The target was the DNA-binding domain-containing protein of a bacterial family related to methylated-DNA-[protein]-cysteine S-methyltransferase. The site was a patch of its helices and neighboring loops, and the binder was a 66-residue minibinder with two helices joined by a loop.

Target sequence: MSNNLKDASLYERIYAVVRQIPAGKVSTYGQVAEIVGGGCTAREVGYAMAALKVDDLATPWQRVINAKGEISPRGGEGPTRQRVLLEREGVTFNEQGRVDFNQVGWDGPLWEWLEEHQFNPAPTLRNKNKSQGDQLSLF

Starting binder sequence: NHETEDERNLREFKEFLEEYMRQHGVDPEAEEKPETEAAEERADTLIEEALEMHREMRLERALRNQ

Backbone model:
């Protein structure tokens, strides 16, 4: 039996998934949406991020980035706040301003946690960096 | 008014994101998953860009002291 899908419970489900992302790892809007399931879209994850209250210190919004692994370089000089927070967690960015998802991409919550809350397995973030050259084809 | 600052902020963001997506050829009302990985990446990128612009705007307003 699936859960009721009320607007308030959708955002709370999104925040619950985001809170599972460990420091030093990143997810994408699409990955979060797939974990939440039930027709949740990356746009709705974006809405939830925009709705996050300024005093919510438990939801690590900085760990959700775009599928390119980039944070848009906006607003003059210096890194964005999101980038500063991620660098403090040990995430590094290359010269193009992209993370390496093979190193910092989140594999999703533990299976037991997903089952308990009726979430879906995380889609892999591996191979998001196919344009980085030497990809080993050992398999 | 009955609308809180948080509710207004979200409403403004929704309106902004929908217009931003439309300007870039992405249907803001699509509820289906994107057909391809490339389409999914494009949607993610537009969402991130919109969020960053929105955060900068809110910060700028706060720094003006009203």
């Amino acid at each position: 039996m699936s859960n009721n899908l009320k607007d308030a419970s959708l955002y709370e489900r999104i925040y619950a998934v985001v809170r599972q992302i460990p420091a030093g790892k990143v997810s994408t809007y699409g990955q979060v949406a797939e974990i939440v399931g039930g027709g949740c879209t990356a746009r709705e994850v974006g809405y939830a991020m925009a709705a996050l209250k300024v005093d919510d210190l438990a939801t690590p919004w900085q760990r959700v980035i775009n599928a390119k692994g980039e944070i848009s370089p906006r607003g003059g000089e210096g890194p964005t706040r999101q980038r500063v927070l991620l660098e403090r967690e040990g995430v590094t960015f290359n010269e193009q301003g992209r993370v390496d998802f093979n190193q910092v991409g989140w594999d999703g919550p533990l299976w037991e946690w997903l089952e308990e809350h009726q979430f879906n397995p995380a889609p892999t973030l591996r191979n998001k960096n196919k344009s980085q050259g030497d990809q080993l084809s050992l398999f | 008014n009955h609308e809180t600052e948080d509710e207004r902020n979200l409403r403004e963001f929704k309106e902004f994101l929908e217009e931003y997506m439309r300007q870039h050829g992405v249907d803001p009302e699509a509820e289906e998953k994107p057909e391809t990985e490339a389409a999914e990446e494009r949607a993610d990128t537009l969402i991130e860009e919109a969020l960053e612009m929105h955060r900068e705007m809110r910060l700028e307003r706060a720094l003006r002291n009203q």

Binder helix 1 lay against target Tyr47, Ala50 and Ala51, the binder loop passed target Arg43, and helix 2 crossed target Tyr29, Asn66 and Trp61. All structures and binding effects described here were computed, not measured. Each variant was made from, and compared with, the best design so far, called the parent.

## Variant 1: K14W and K33N

Together, K14W and K33N were predicted to destabilize the complex greatly. In the parent, binder Lys14 in helix 1 rested on target Tyr47, and Lys33 in the binder loop formed a salt bridge with target Glu34. Tryptophan adds bulk and asparagine removes a charge, but the variant could not be placed reliably on the target, and either could have been responsible.

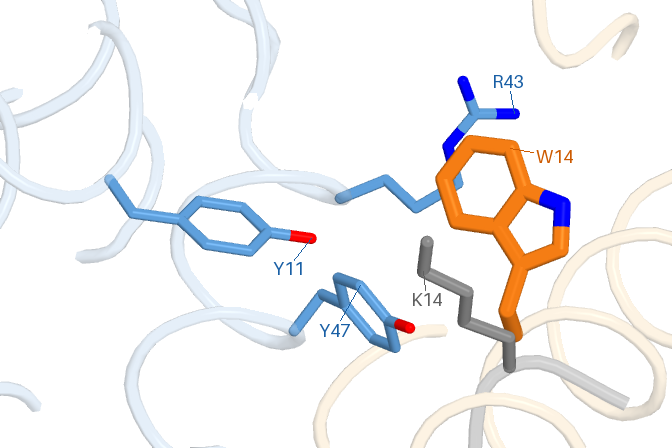
K14W is shown with the old side chain in gray, the new one in orange, and target Tyr11, Arg43 and Tyr47 in blue. Each close-up shows one of several predicted models, with close polar atoms joined by dashes; only those that persist from model to model count as bonds in the text.

## Variant 2: A30E and R55M

Computed binding went down with A30E and R55M. Binder loop residue Ala30 had grazed target Arg43, whereas glutamate found no lasting partner. In helix 2, methionine kept the arginine's contact with target Trp61. The binder shifted, gaining some contacts but losing those of its Leu17 and Glu18 with target Tyr47, which may have contributed to the decline.

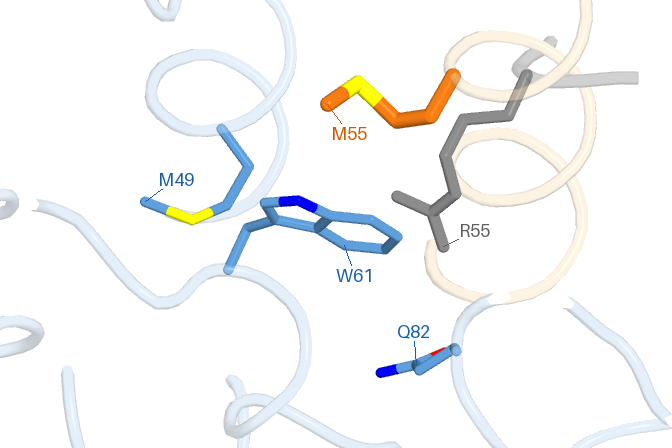
R55M is shown beside target Met49, Trp61 and Gln82.

## Variant 3: A30W and I47G

With A30W and I47G, predicted binding was sharply reduced. Binder Ile47 in helix 2 had nestled against target Tyr29, Ala42 and Arg43. Glycine removes that nonpolar surface and tends to weaken helices, a plausible cause, although the bulky tryptophan in the loop may also have mattered. No dependable bound structure emerged.

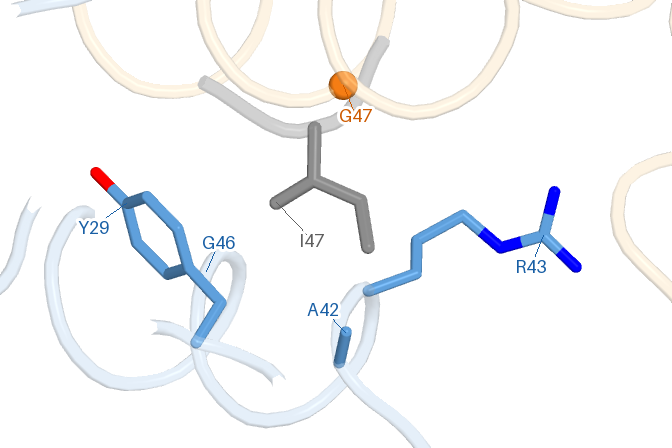
I47G is shown with target Tyr29, Ala42, Arg43 and Gly46.

## Variant 4: K14E and E48N

Combining K14E with E48N sent computed binding far down. Binder Lys14 had lain on target Tyr47, while binder Glu48 in helix 2 touched target Tyr29, Asn66 and Ile71 and hydrogen-bonded to Ser72. One replacement reversed a charge and the other shortened and neutralized a side chain. Their effects could not be separated, and the new contacts were uncertain.

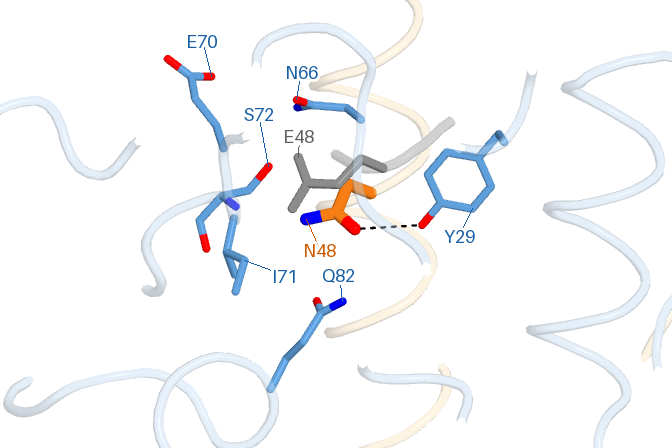
E48N is shown among target Tyr29, Asn66, Ser72 and Gln82.

## Variant 5: L10F

The single replacement L10F was predicted to destabilize the complex severely. Binder Leu10 in helix 1 had fitted against target Tyr47 and Ala51. Phenylalanine is also hydrophobic, so its larger, rigid ring was the likely problem, though no trustworthy arrangement was available to show a clash.

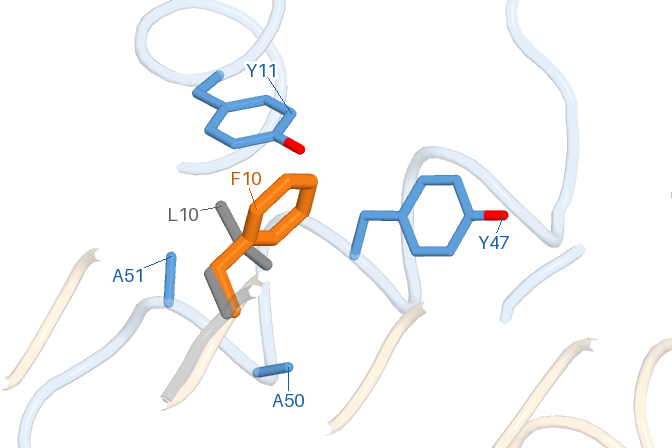
L10F is shown near target Tyr11, Tyr47, Ala50 and Ala51.

## Variant 6: E48L

On its own, E48L greatly reduced predicted binding. A leucine side chain cannot make the hydrogen bonds that binder Glu48 had made with target Ser72, and the variant had no well-defined place on the target. This suggested that the position needed a polar group as well as packing.

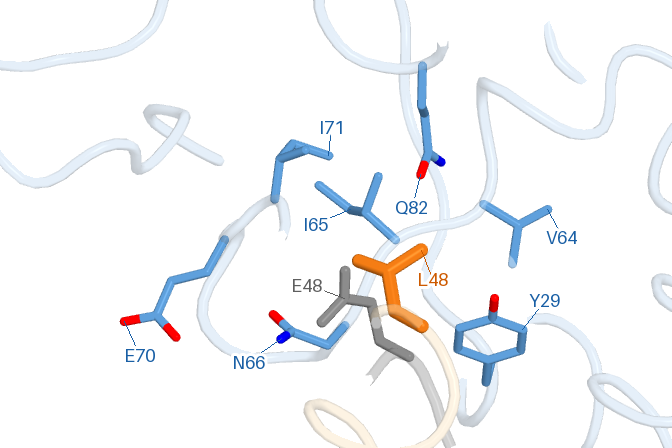
E48L is shown with target Tyr29, Asn66, Ile71 and Gln82.

## Variant 7: E52T and E56S

Predicted binding was reduced by E52T and E56S, both in helix 2. Binder residue 52 exchanged its contact with target Thr80 for one with Arg74, and binder residue 56 lost its faint contact with target Arg74 and Gly75. The hydrogen bond from binder Glu18 to target Tyr47 also disappeared. The shorter side chains may have reached the target loop less well.

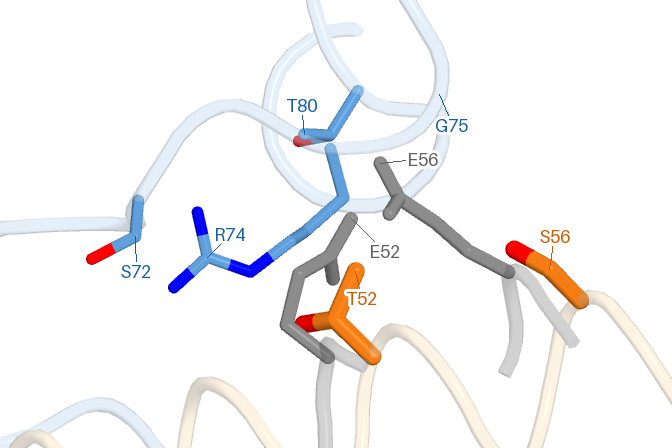
E52T and E56S are shown beside target Ser72, Arg74, Gly75 and Thr80.

## Variant 8: D6P

D6P was predicted to stabilize the complex, and this variant became the parent. Binder Asp6 had formed a salt bridge with target Lys53; proline instead lay against target Ala51 and Lys53. The binder shifted, bringing its Glu5 to target Lys53 and its Asn9 to target Ala51, while its Leu17 and Glu18 left target Tyr47. Proline is often tolerated near the start of a helix, and here it may have helped seat that end against the target.

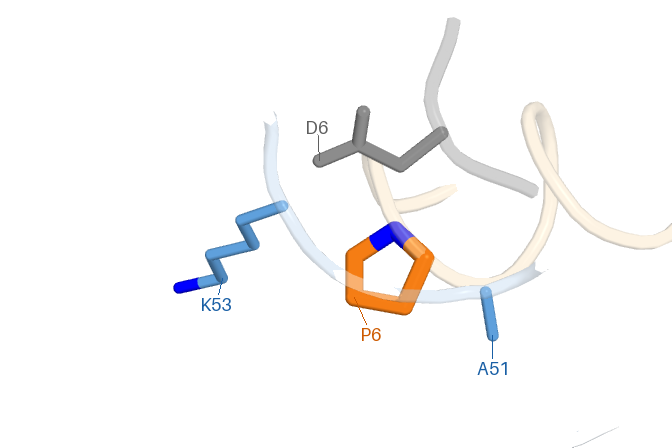
D6P is shown next to target Ala51 and Lys53.

## Variant 9: R55V

Computed binding went down with R55V. In the new parent, binder Arg55 both leaned on target Trp61 and hydrogen-bonded to the backbone of target Met49. Valine kept only the Trp61 contact, suggesting that arginine's reach and polar tip supplied something a nonpolar side chain could not.

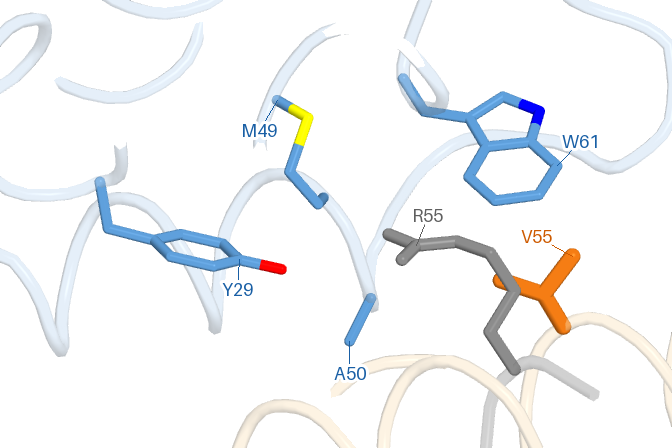
R55V is shown with target Tyr29, Met49, Ala50 and Trp61.

## Variant 10: E56V and E60D

The helix 2 replacements E56V and E60D were predicted to destabilize the complex. Binder Glu56 had touched target Thr80 and hydrogen-bonded to the backbone of target Arg81, and valine did neither. Binder residue 60 had no regular partner before or after, making E56V the likelier cause, although binder Pro6 and Asn9 also lost hold of target Ala51.

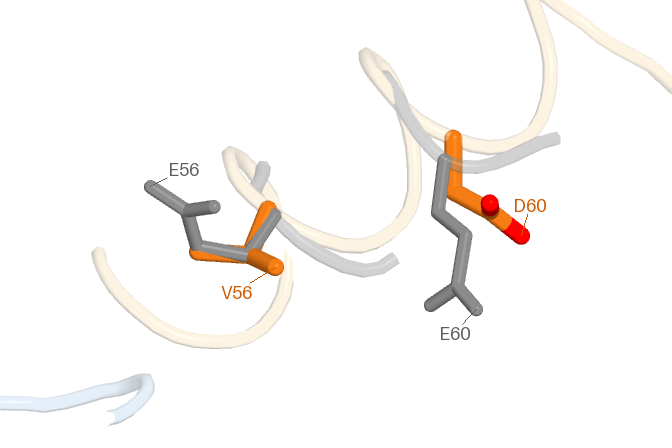
E56V and E60D are shown with the old binder laid onto the new pose and no target residue near enough to draw.

## Variant 11: N9V and F13Y

Predicted binding was much reduced by N9V and F13Y in helix 1. Binder Asn9 had hydrogen-bonded to the backbone of target Ala51 and Leu52, whereas valine only brushed target Ala50. Binder Glu5 and Pro6 also came away from target Lys53. Tyrosine retained the phenylalanine's contacts with target Tyr47 and Ala50, so the lost hydrogen bonds offered the simpler explanation, without excluding a cost from the added hydroxyl.

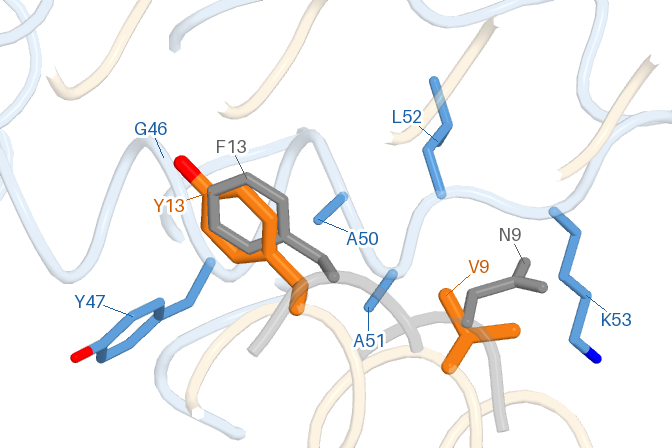
N9V and F13Y are shown along target Tyr47, Ala50, Ala51 and Leu52.

## Variant 12: F13W and E31W

With F13W and E31W, computed binding fell steeply. Binder Phe13 had sat on target Tyr47 and Ala50, and Glu31 in the binder loop had held target Arg43 through a salt bridge and a backbone hydrogen bond. Crowding or the lost charge could explain the fall, but the variant's position was too uncertain to tell.

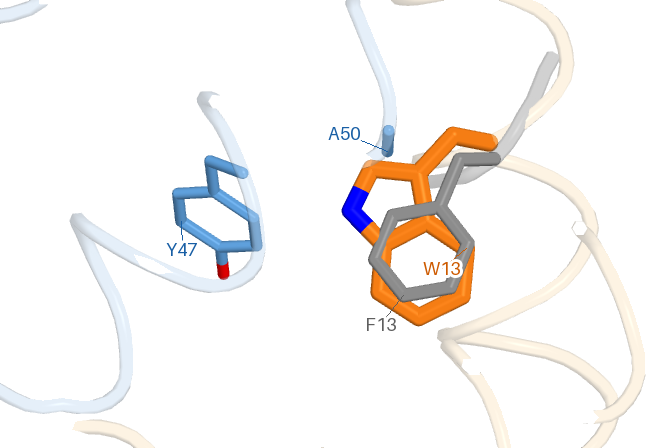
F13W is shown near target Tyr47 and Ala50, with the variant laid onto the parent's pose.

## Variant 13: E48N and R58V

E48N and R58V greatly improved predicted binding, and both were carried forward. In the parent, binder Glu48 simply rested against target Tyr29 and Asn66. Asparagine kept those contacts, added target Ile65, and hydrogen-bonded to target Tyr29, Gln82 and the Asn66 backbone. Its compact amide both donates and accepts hydrogen bonds, which may suit this polar pocket. Farther along helix 2, Val58 met target Val54, replacing the arginine's hydrogen bond to the backbone of target Ala50 with a nonpolar contact.

Neither replacement could be credited alone. E48N had also appeared in variant 4, so the loss there probably reflected K14E or the different parent.

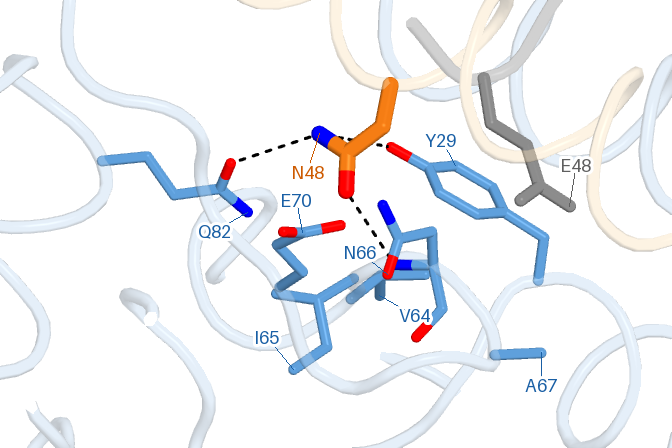
E48N is shown among target Tyr29, Ile65, Asn66 and Gln82.

## Variant 14: E52V and L59R

Computed binding went up with E52V and L59R in helix 2, and both joined the parent. Binder Val52 still touched target Thr80 and Gln82 but lacked the glutamate's hydrogen bonds to the target backbone. Binder Arg59 kept the leucine's contact with target Arg81, lost that with target Val54, and brought two positive charges close together. These contacts did not explain the gain.

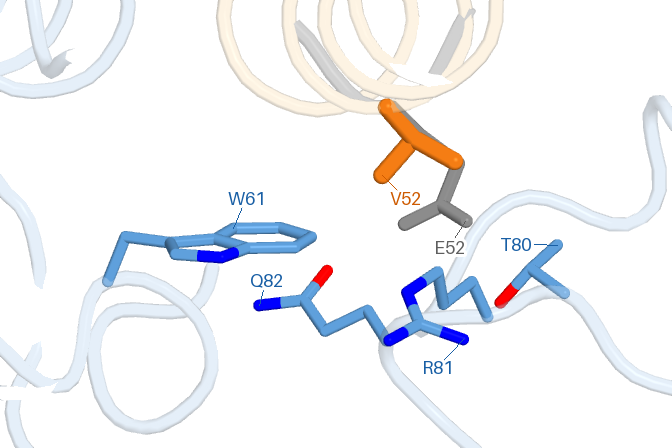
E52V is shown beside target Trp61, Thr80, Arg81 and Gln82.

## Variant 15: Y20D and N48M

Y20D with N48M was predicted to destabilize the complex strongly. Binder Tyr20 in helix 1 had no persistent target contact, whereas binder Asn48 made hydrogen bonds that methionine could not reproduce. No reliable complex was obtained. The result echoed E48L, though aspartate might also have unsettled the binder's own fold.

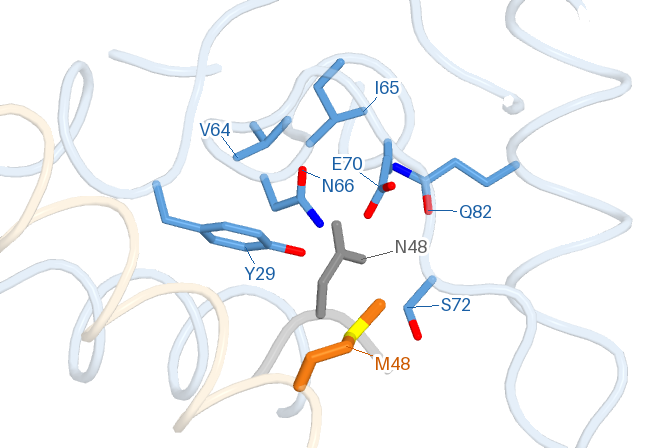
N48M is shown with target Tyr29, Ile65, Asn66 and Gln82.

## Variant 16: P6E and F13W

Predicted binding dropped substantially with P6E and F13W. Binder Pro6 had touched target Lys53, and binder Phe13 had covered target Tyr47 and Ala50; the new contacts could not be assigned with confidence. Both variants containing Trp13 fared poorly, hinting that its ring was too large, but each carried a second replacement.

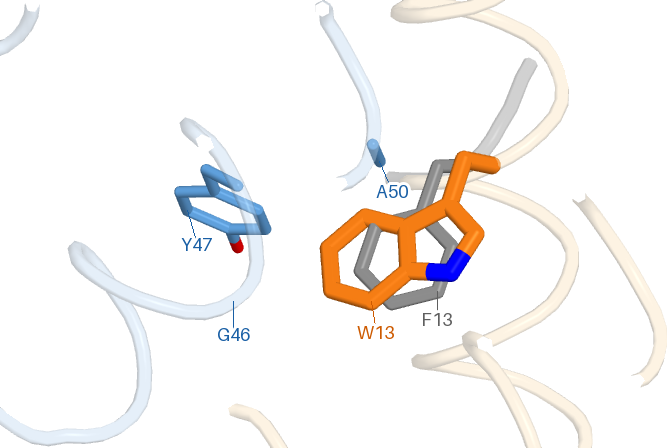
F13W is shown next to target Gly46, Tyr47 and Ala50.

## Variant 17: E5Q and H54I

Computed binding went down sharply with E5Q and H54I. Binder Glu5 had touched target Lys53 and hydrogen-bonded to the backbone of target Val54, which glutamine only skimmed. In helix 2, binder His54 had rested on target Ala50 and hydrogen-bonded to its backbone, while isoleucine made no lasting contact. Losing either attachment could have loosened this end of the interface.

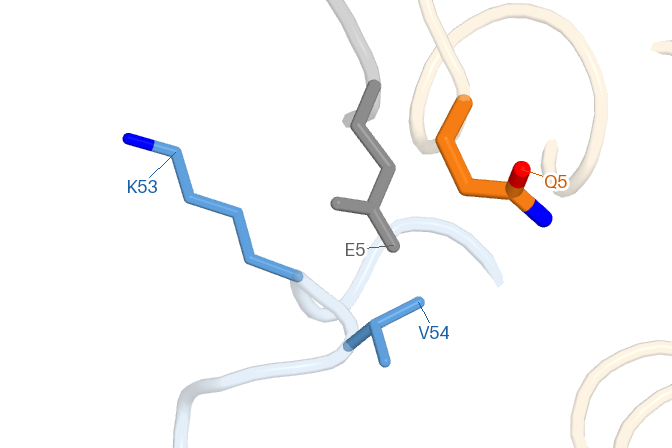
E5Q is shown near target Lys53 and Val54.

## The resulting design

The best design was variant 14, carrying D6P, E48N, E52V, R58V and L59R. Its predicted binding was greatly improved over the start, and its interface was modelled with confidence.

Final binder sequence: NHETEPERNLREFKEFLEEYMRQHGVDPEAEEKPETEAAEERADTLINEALVMHREMVRERALRNQ

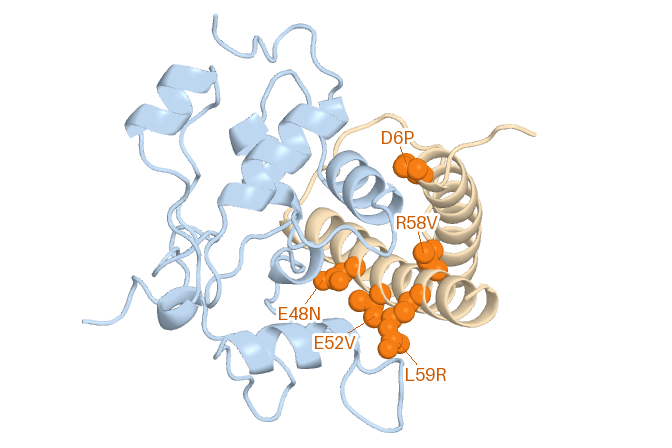
The final complex is shown with the target in pale blue, the binder in pale orange, and side chains that differ from the start as orange spheres.

In binder helix 1, the predictions favored proline at position 6 against target Lys53, with Glu5 and Asn9 bonding to the nearby target backbone. Binder Leu10, Phe13 and Lys14 covered target Tyr47, and every variant enlarging one of them had much lower computed binding, although only L10F was tested alone.

In helix 2, they favored nonpolar Ile47 and Leu51 against target Tyr29, with a small hydrogen-bonding amide at binder position 48 reaching target Tyr29, Asn66 and Gln82. Binder His54 and Arg55 supplied polar groups to the target backbone around Ala50, while binder Val52 and Val58 met target Thr80 and Val54, respectively. Much of this evidence came from paired replacements, and Leu51 was never varied. The choices most clearly disfavored in the predictions were an aromatic ring at binder position 10, a nonpolar side chain at 48, and a short nonpolar one at 55.